# Reading the interface between a minibinder and an Aeromonas STAS/SEC14 protein

A phenylalanine on one of the target's helices lies within reach of both helices of a 78-residue minibinder. The target is a STAS/SEC14 domain-containing protein from Aeromonas, and the site combines aromatic side chains with loops and charged residues. Every structure here is modelled, and every outcome reflects a computed assessment of the interface, not a measured affinity.

Target sequence: MKLQPHGHFEMQRRGQVLICRPSGPFNLAGAMAYEAQFSQQIASLRDAPWGIVEVATEFEAAGPEVLTRFRRQFGWCASNGCAFLAVVLAGSFKQYLADQVFSGLPFQGVRYFEQTDEALQWLERQLAGLV

Starting binder: NSKERKIVKFTIEAGGLKGTAEFEVYKPGDEADKEVFKRFIEFLEEFTKAAEEKGIEITEEDVFLASQDLNQAIRDLN

Co-folded model of the target and the binder:
């Protein structure tokens, strides 16, 4: 059976913040594509503390192997200079899925928001506080 | 309280082996979504064990197709 990537994503850098917008259901090939683009985007950020805004409002439930792969990626981030994570989502199920990926990872701070602008403001304030 | 009963069905097929599961949940309910997700994980684990015992390979595309039942169930509950 051919491996076709599933899942869409957009990534945008803003200073020391990476804003990620995954949408739809992902398969493992899609998560690997996300990971590859993510790695390229953060290469220049790693010389200083950086942060992620993960806009997960359009992310759909995925198989456990996909969640495990994302957890590995974000775990690496937390151990490699990513100080703060803001997750944009609504509802307790989306939060539950996010907890499967992010809970227990060694970020200095993780916070959930319903609006991207609030998440970004929080993250930028947290990064500024490290100075 | 949940007021409406919903039937959730999962199906997976790999190499001629077919697995199904069916159960009830009540709508609306935040815990219903979590229960459906947990049951999907258990369903995959049971099917994987059965497939391994028969020497059948499960591909990630088989799992992805099965996960559409999960996505549909979550949409139906919300």
């Amino acid at each position: 059976m051919k491996l076709q990537p599933h899942g869409h994503f957009e990534m945008q850098r803003r200073g020391q913040v990476l804003i990620c917008r995954p949408s739809g259901p992902f398969n493992l090939a899609g998560a690997m594509a996300y990971e590859a683009q993510f790695s390229q985007q953060i290469a220049s950020l790693r010389d200083a503390p950086w942060g992620i805004v993960e806009v997960a409002t359009e992310f759909e439930a995925a198989g456990p192997e996909v969640l495990t792969r994302f957890r590995r990626q974000f775990g690496w981030c937390a151990s490699n200079g990513c100080a703060f994570l803001a997750v944009v989502l609504a509802g307790s199920f989306k939060q539950y899925l996010a907890d499967q990926v992010f809970s227990g990872l060694p970020f200095q701070g993780v916070r959930y928001f319903e609006q991207t602008d609030e998440a970004l403001q929080w993250l930028e304030r947290q990064l500024a506080g490290l100075v | 309280n949940s007021k409406e009963r919903k039937i959730v069905k999962f199906t997976i097929e790999a190499g001629g082996l077919k697995g199904t599961a069916e159960f009830e949940v009540y709508k609306p309910g935040d815990e219903a979504d979590k229960e459906v997700f947990k049951r999907f994980i258990e369903f995959l684990e049971e099917f994987t064990k059965a497939a391994e015992e028969k020497g059948i390979e499960i591909t990630e595309e088989d799992v992805f197709l099965a996960s559409q039942d999960l996505n549909q169930a979550i949409r139906d509950l919300n």

That phenylalanine is the target's Phe93. In the starting design, binder helix 1 lies against it and against target Pro64, Leu67, Ser92, Tyr96 and Leu97. Helix 2 also reaches the target loops around Pro25 and Ala61. Each candidate is made from the current lead and compared with it, beginning with this design.

## Candidate 1: Asn71→Tyr

What happens when an asparagine on helix 2 becomes tyrosine?

Result: The candidate ranks far worse. Binder Asn71 rests against target Ala61 and hydrogen-bonds to its backbone. With tyrosine, the binder cannot be placed reliably, perhaps because the ring is too large for a spot that suits a small amide.

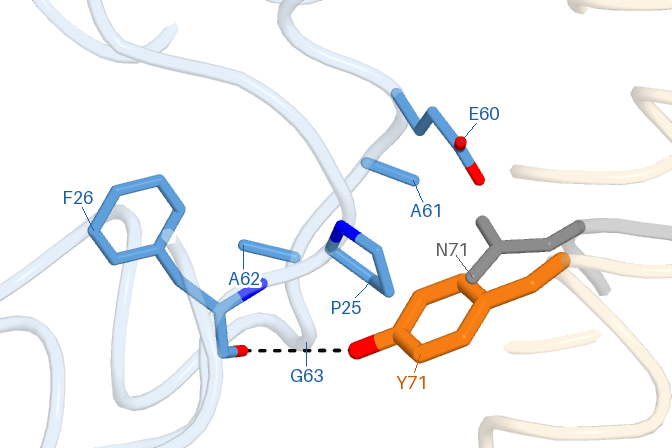
Asn71→Tyr near target Pro25, Phe26 and Ala61, with the old side chain in gray, the new one in orange and target residues in blue. These views use one predicted model apiece and draw its polar contacts as dashes; a bond that most other predictions lack is treated as absent in the text.

## Candidate 2: Lys34→Gly

How does helix 1 respond to losing the side chain of Lys34?

Result: Binding is predicted to weaken greatly. The lysine lies against target Tyr96, and the glycine variant has no dependable binding arrangement. Glycine offers no side chain for packing and tends to loosen helices, so either effect could contribute.

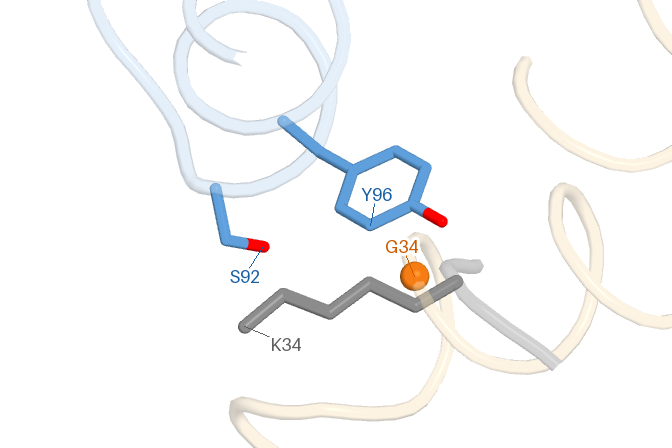
Lys34→Gly beside target Ser92 and Tyr96.

## Candidate 3: Lys34→Ile

And if the same lysine becomes isoleucine?

Result: This is a better predicted binder, and it becomes the current lead. Ile34 keeps the contact with target Tyr96 and adds Phe93, suggesting that a branched hydrocarbon suits this aromatic patch. Elsewhere, binder Asp30 gains contact with target Gly91 and a hydrogen bond to the Ser92 backbone, while binder Glu60 gains one to the backbone of target Leu28.

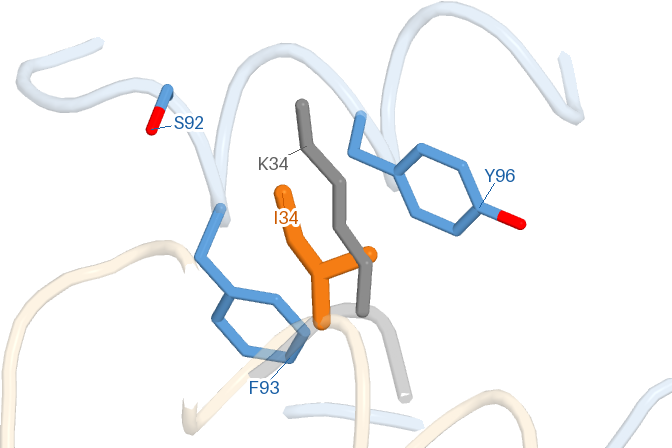
Lys34→Ile with target Ser92, Phe93 and Tyr96.

## Candidate 4: Glu60→Met

What does methionine do in place of the binder's Glu60, on helix 2?

Result: The candidate is expected to be a much weaker binder. The glutamate touches target Leu3 and Leu28 and hydrogen-bonds to the backbone of Leu28 and Ala29. Methionine cannot reproduce those polar bonds, which may explain why the modelled complex becomes uncertain.

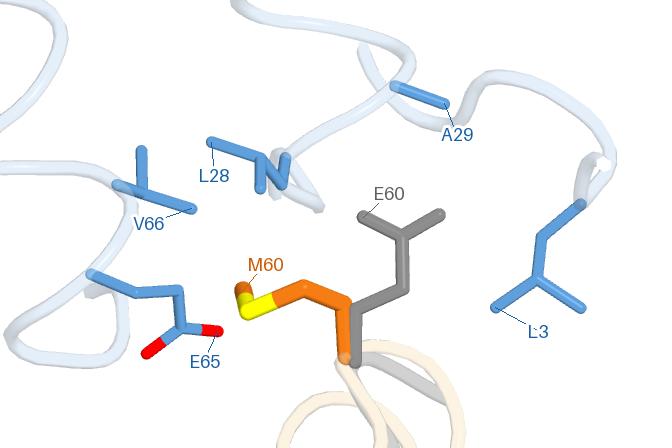
Binder Glu60→Met, overlaid on the earlier pose near target Leu3, Leu28 and Ala29.

## Candidate 5: Phe40→Asp

What follows from exchanging a ring on helix 1 for a short acid?

Result: It ranks far worse. Binder Phe40 has no persistent target contact in the current lead, yet the aspartate variant finds no convincing placement. The contacts do not explain this, though the ring may support the binder's own fold.

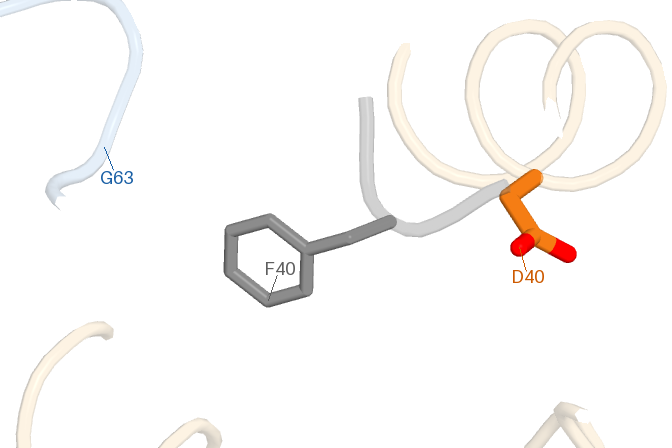
Phe40→Asp, superimposed on the earlier pose near target Gly63.

## Candidate 6: Asn71→Ile

How does isoleucine compare with asparagine at binder position 71?

Result: It makes a poorer predicted binder. Ile71 touches target Pro25 instead of Ala61, and the backbone hydrogen bond disappears. Binder Phe40 gains target Pro64, but binder Phe37 loses target Phe93, and binder Phe64 loses target Pro25 and Phe26. The amide plausibly helps align helix 2 with the loops.

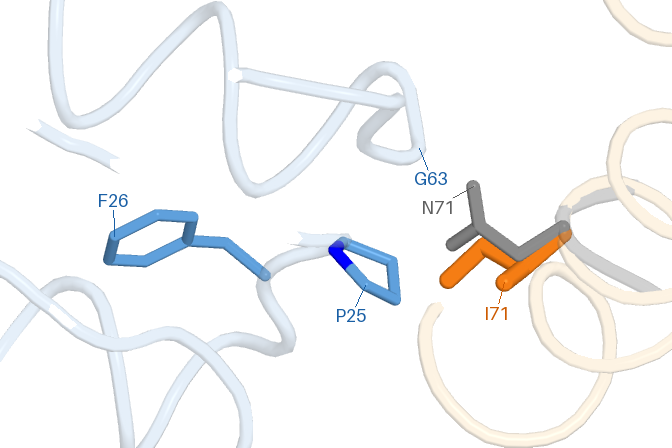
Asn71→Ile near target Pro25, Phe26 and Gly63, with the old binder laid onto the new pose.

## Candidate 7: Arg75→Tyr

What if Arg75, one turn farther along helix 2, becomes tyrosine?

Result: The mutation is predicted to weaken binding. Arg75 forms a salt bridge with the target's Glu60, whereas tyrosine makes no lasting contact with the target. Losing that charge pair is the likely cost.

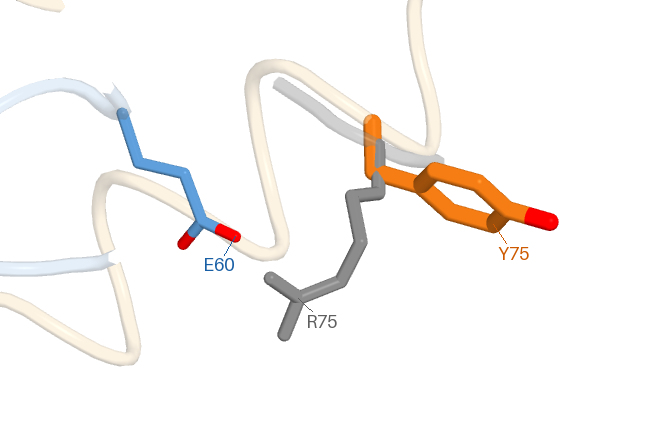
Arg75→Tyr beside the target's Glu60.

## Candidate 8: Phe40→His

Does it matter which kind of ring occupies binder position 40?

Result: Histidine ranks worse. Neither ring touches the target consistently, so the contacts offer no explanation. The penalty is smaller than for aspartate, which would fit a preference for nonpolar bulk within the binder.

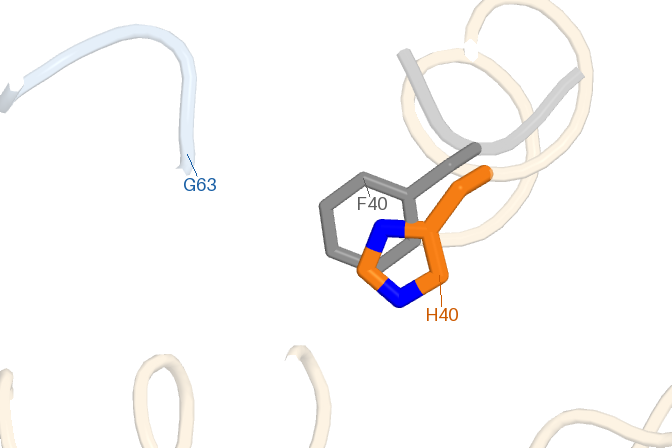
Phe40→His near target Gly63.

## Candidate 9: Ile34→Asn

How does a polar side chain of similar size fare in place of binder Ile34?

Result: The candidate is a far poorer predicted binder. Isoleucine lies against target Phe93 and Tyr96, while asparagine leaves the binder's position unresolved. Taken with glycine and lysine, this suggests that the rings favor hydrocarbon surface, which lysine's long stem partly supplies.

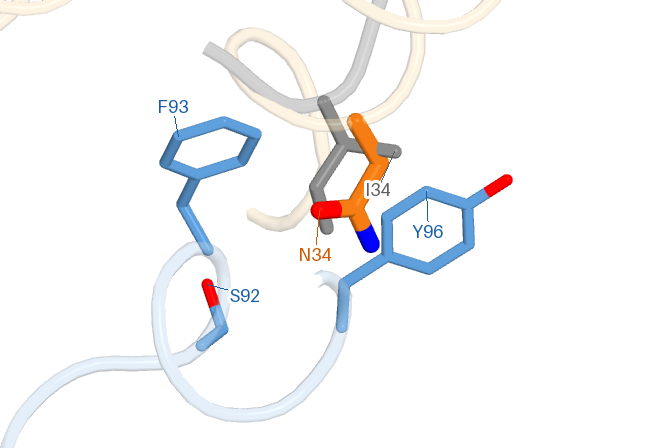
Ile34→Asn alongside target Ser92, Phe93 and Tyr96.

## Candidate 10: Glu60→Ile

What about a branched hydrocarbon in place of binder Glu60?

Result: This mutation is predicted to weaken binding sharply. No reliable complex emerges. Isoleucine could in principle pack against target Leu3 and Leu28 as glutamate does, but like methionine it lacks the carboxylate that bonds to the target backbone. Packing alone seems insufficient here.

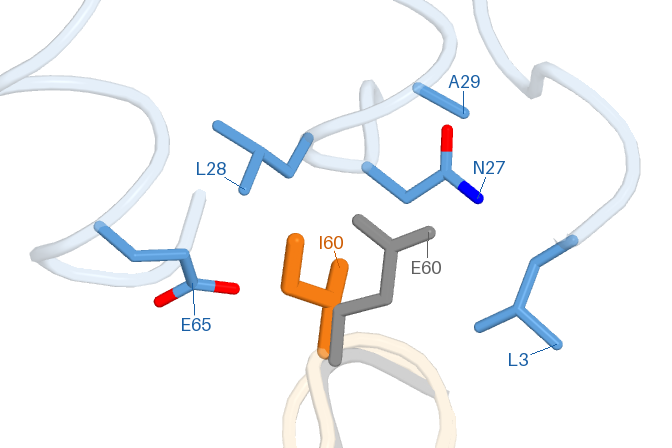
Binder Glu60→Ile, placed on the earlier pose near target Leu3, Leu28 and Ala29.

## Candidate 11: Phe64→Ala

What happens when Phe64 on helix 2 is trimmed to alanine?

Result: The candidate ranks far better and becomes the current lead, with Ile34 retained. Phenylalanine lies against target His6, Pro25, Phe26 and Asn27. With alanine the binder shifts, and position 64 meets target Leu28 and Glu65 instead.

Binder Glu60 gains a salt bridge with target Arg69, binder Phe40 reaches target Pro64, and binder Leu65 reaches target Leu3. In exchange, binder Phe37, Leu44 and Glu60 lose target Phe93, Pro64 and Leu3, respectively. The ring, for all its contacts, may hold the binder away from a more favorable seating.

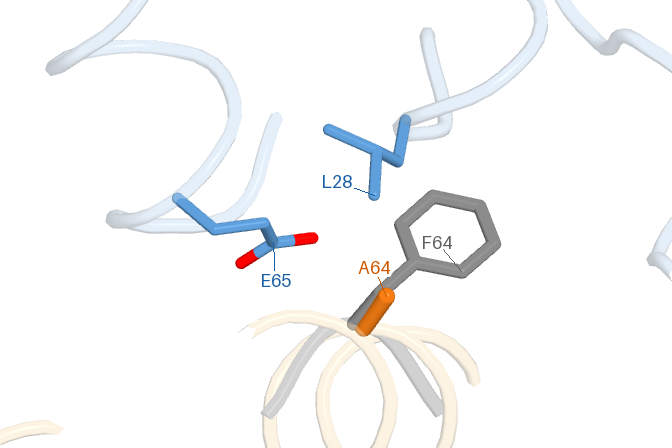
Phe64→Ala near target Leu28 and Glu65, with the old binder overlaid on the new pose.

## Candidate 12: Asp30→Tyr

How does tyrosine perform in place of Asp30 on helix 1?

Result: A much weaker binder is expected. Asp30 sits against target Gly91, Ser92 and Phe93, hydrogen-bonding to the serine side chain and the backbone of Ser92 and Phe93. Tyrosine yields no trustworthy placement. An acid probably suits this spot, where a target helix begins, better than a bulky neutral ring.

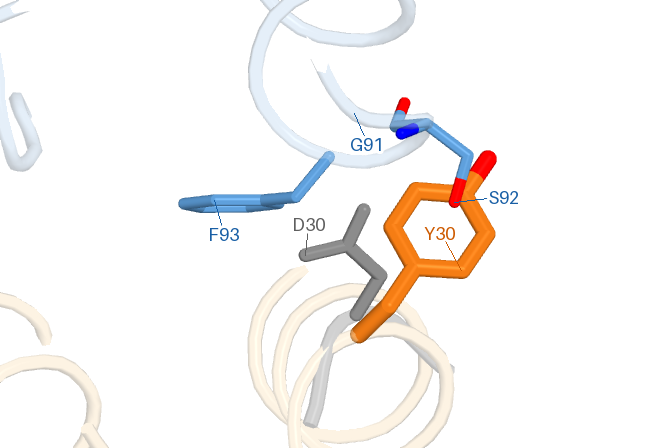
Asp30→Tyr, laid onto the earlier pose by target Gly91, Ser92 and Phe93.

## Candidate 13: Asn71→Phe

With the binder in its shifted position, what does phenylalanine do in place of Asn71?

Result: It ranks far worse. Asn71 now touches target Pro25 and Ala61 and hydrogen-bonds to the backbone of Phe26 and Ala62, while the variant has no well-defined fit. Tyrosine, isoleucine and phenylalanine all fall short, pointing to a need for a compact polar group.

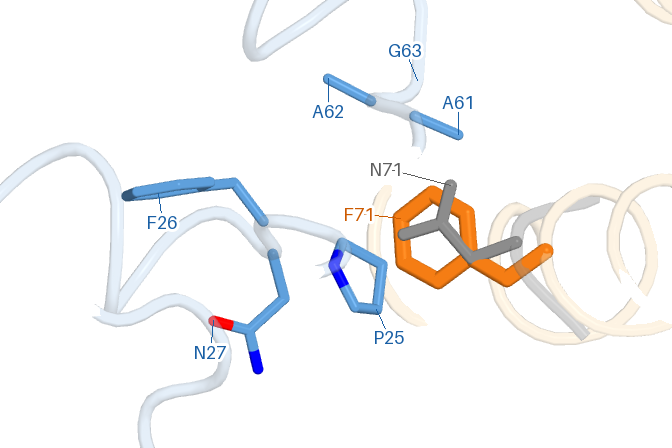
Asn71→Phe among target Pro25, Phe26, Ala61 and Ala62.

## Candidate 14: Glu60→Arg

What comes of reversing the charge at binder position 60?

Result: Predicted binding is much weaker. In the current lead, the glutamate touches target Leu28 and pairs with target Arg69. Arginine would bring like charges together, a plausible reason why this variant cannot be positioned with confidence.

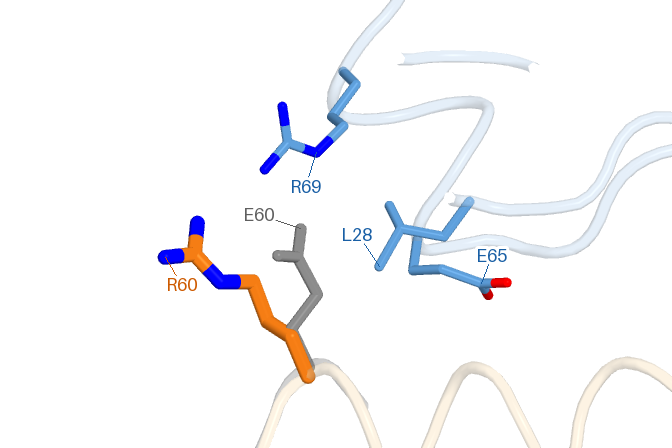
Binder Glu60→Arg, superimposed on the earlier pose with target Leu28, Glu65 and Arg69.

## Candidate 15: Val63→Tyr

What if Val63 on helix 2 is enlarged to tyrosine?

Result: This gives a far poorer predicted binder. Valine rests against target Glu65, and with tyrosine the docking becomes doubtful. Crowding is a reasonable guess, although one substitution cannot establish a size limit.

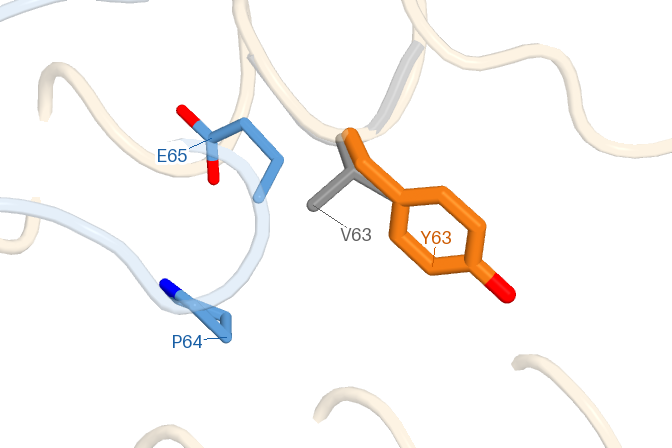
Val63→Tyr, overlaid on the earlier pose beside target Pro64 and Glu65.

## Candidate 16: Leu70→His

How does helix 2 take a histidine in place of Leu70?

Result: The candidate ranks far worse. Leucine only grazes target Ala62, Gly63 and Pro64, yet histidine leaves no credible pose. Such light contacts hardly account for the drop, though a polar ring might disturb packing between the binder's helices.

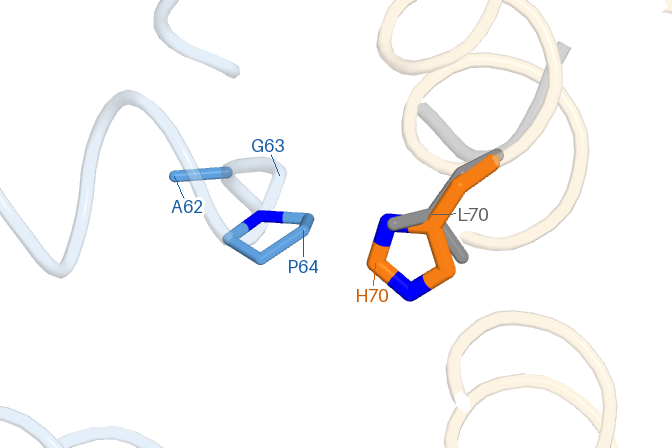
Leu70→His, set on the earlier pose near target Ala62, Gly63 and Pro64.

## Candidate 17: Asp30→Glu

What is the effect of lengthening the acid at binder position 30 by one carbon?

Result: The mutation is predicted to strengthen binding, and it joins Ile34 and Ala64 in the current lead. Glu30 touches target Gly91 but lacks aspartate's packing and hydrogen bonds with Ser92 and Phe93. The contacts therefore do not explain the gain, and those particular bonds appear dispensable.

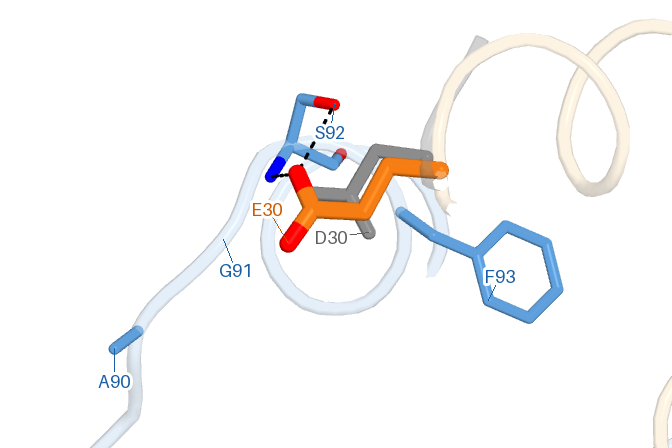
Asp30→Glu near target Ala90, Gly91, Ser92 and Phe93.

## Candidate 18: Glu30→Met

And if that glutamate becomes methionine, of similar length but uncharged?

Result: The candidate is expected to be a far weaker binder. Glutamate lies against target Gly91, whereas the methionine variant has no secure placement. Both acids fare much better than tyrosine or methionine, suggesting that negative charge matters near the start of this target helix.

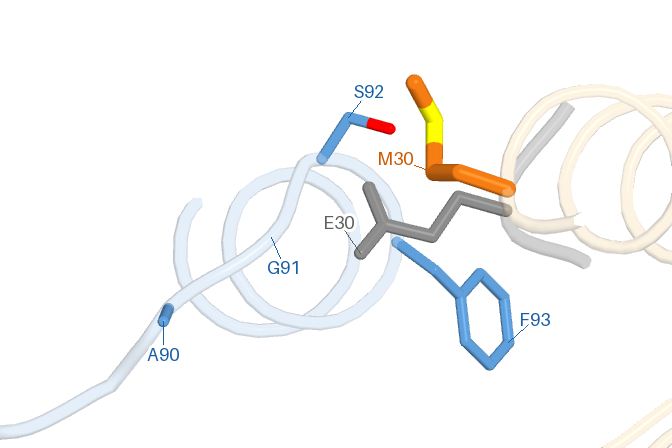
Glu30→Met, laid onto the earlier pose near target Gly91, Ser92 and Phe93.

## The design with Asp30→Glu, Lys34→Ile and Phe64→Ala

Candidate 17 is the best overall. It carries these three mutations, ranks far better than the starting design and has a confidently predicted interface.

Final sequence: NSKERKIVKFTIEAGGLKGTAEFEVYKPGEEADIEVFKRFIEFLEEFTKAAEEKGIEITEEDVALASQDLNQAIRDLN

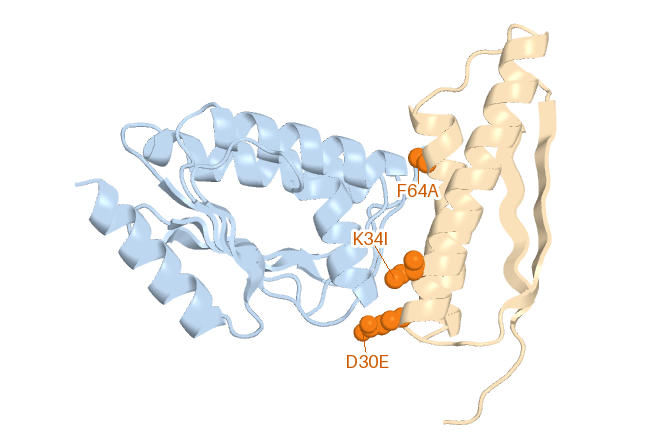
The final complex, with the target in pale blue, the binder in pale orange and the mutated Glu30, Ile34 and Ala64 side chains as orange spheres.

## What does this target want from a binder?

Along helix 1, the predictions favor a nonpolar face. Binder Ile34 meets target Phe93 and Tyr96, binder Phe37 covers target Leu67, Tyr96 and Leu97, and binder Phe40 and Ile41 rest on target Pro64. Near target Gly91 they favor an acid at binder position 30, with glutamate ahead of aspartate.

Along helix 2, they favor small side chains beside target Glu65 and Leu28, supplied by binder Val63 and Ala64, with polar partners on either side. Binder Glu60 pairs with target Arg69, and binder Arg75 with the target's Glu60. Binder Asn71 hydrogen-bonds to the backbone of target Phe26, and binder Ser67, untested by mutation, bonds to target Glu65.

The predictions disfavor removing the binder's charges at 30, 60 or 75, placing large rings at 63, 64 or 71, and trading the amide at 71 for a hydrocarbon. They also disfavor glycine or asparagine at 34, and polar replacements at 40 or 70, even where the original side chain has little contact with the target.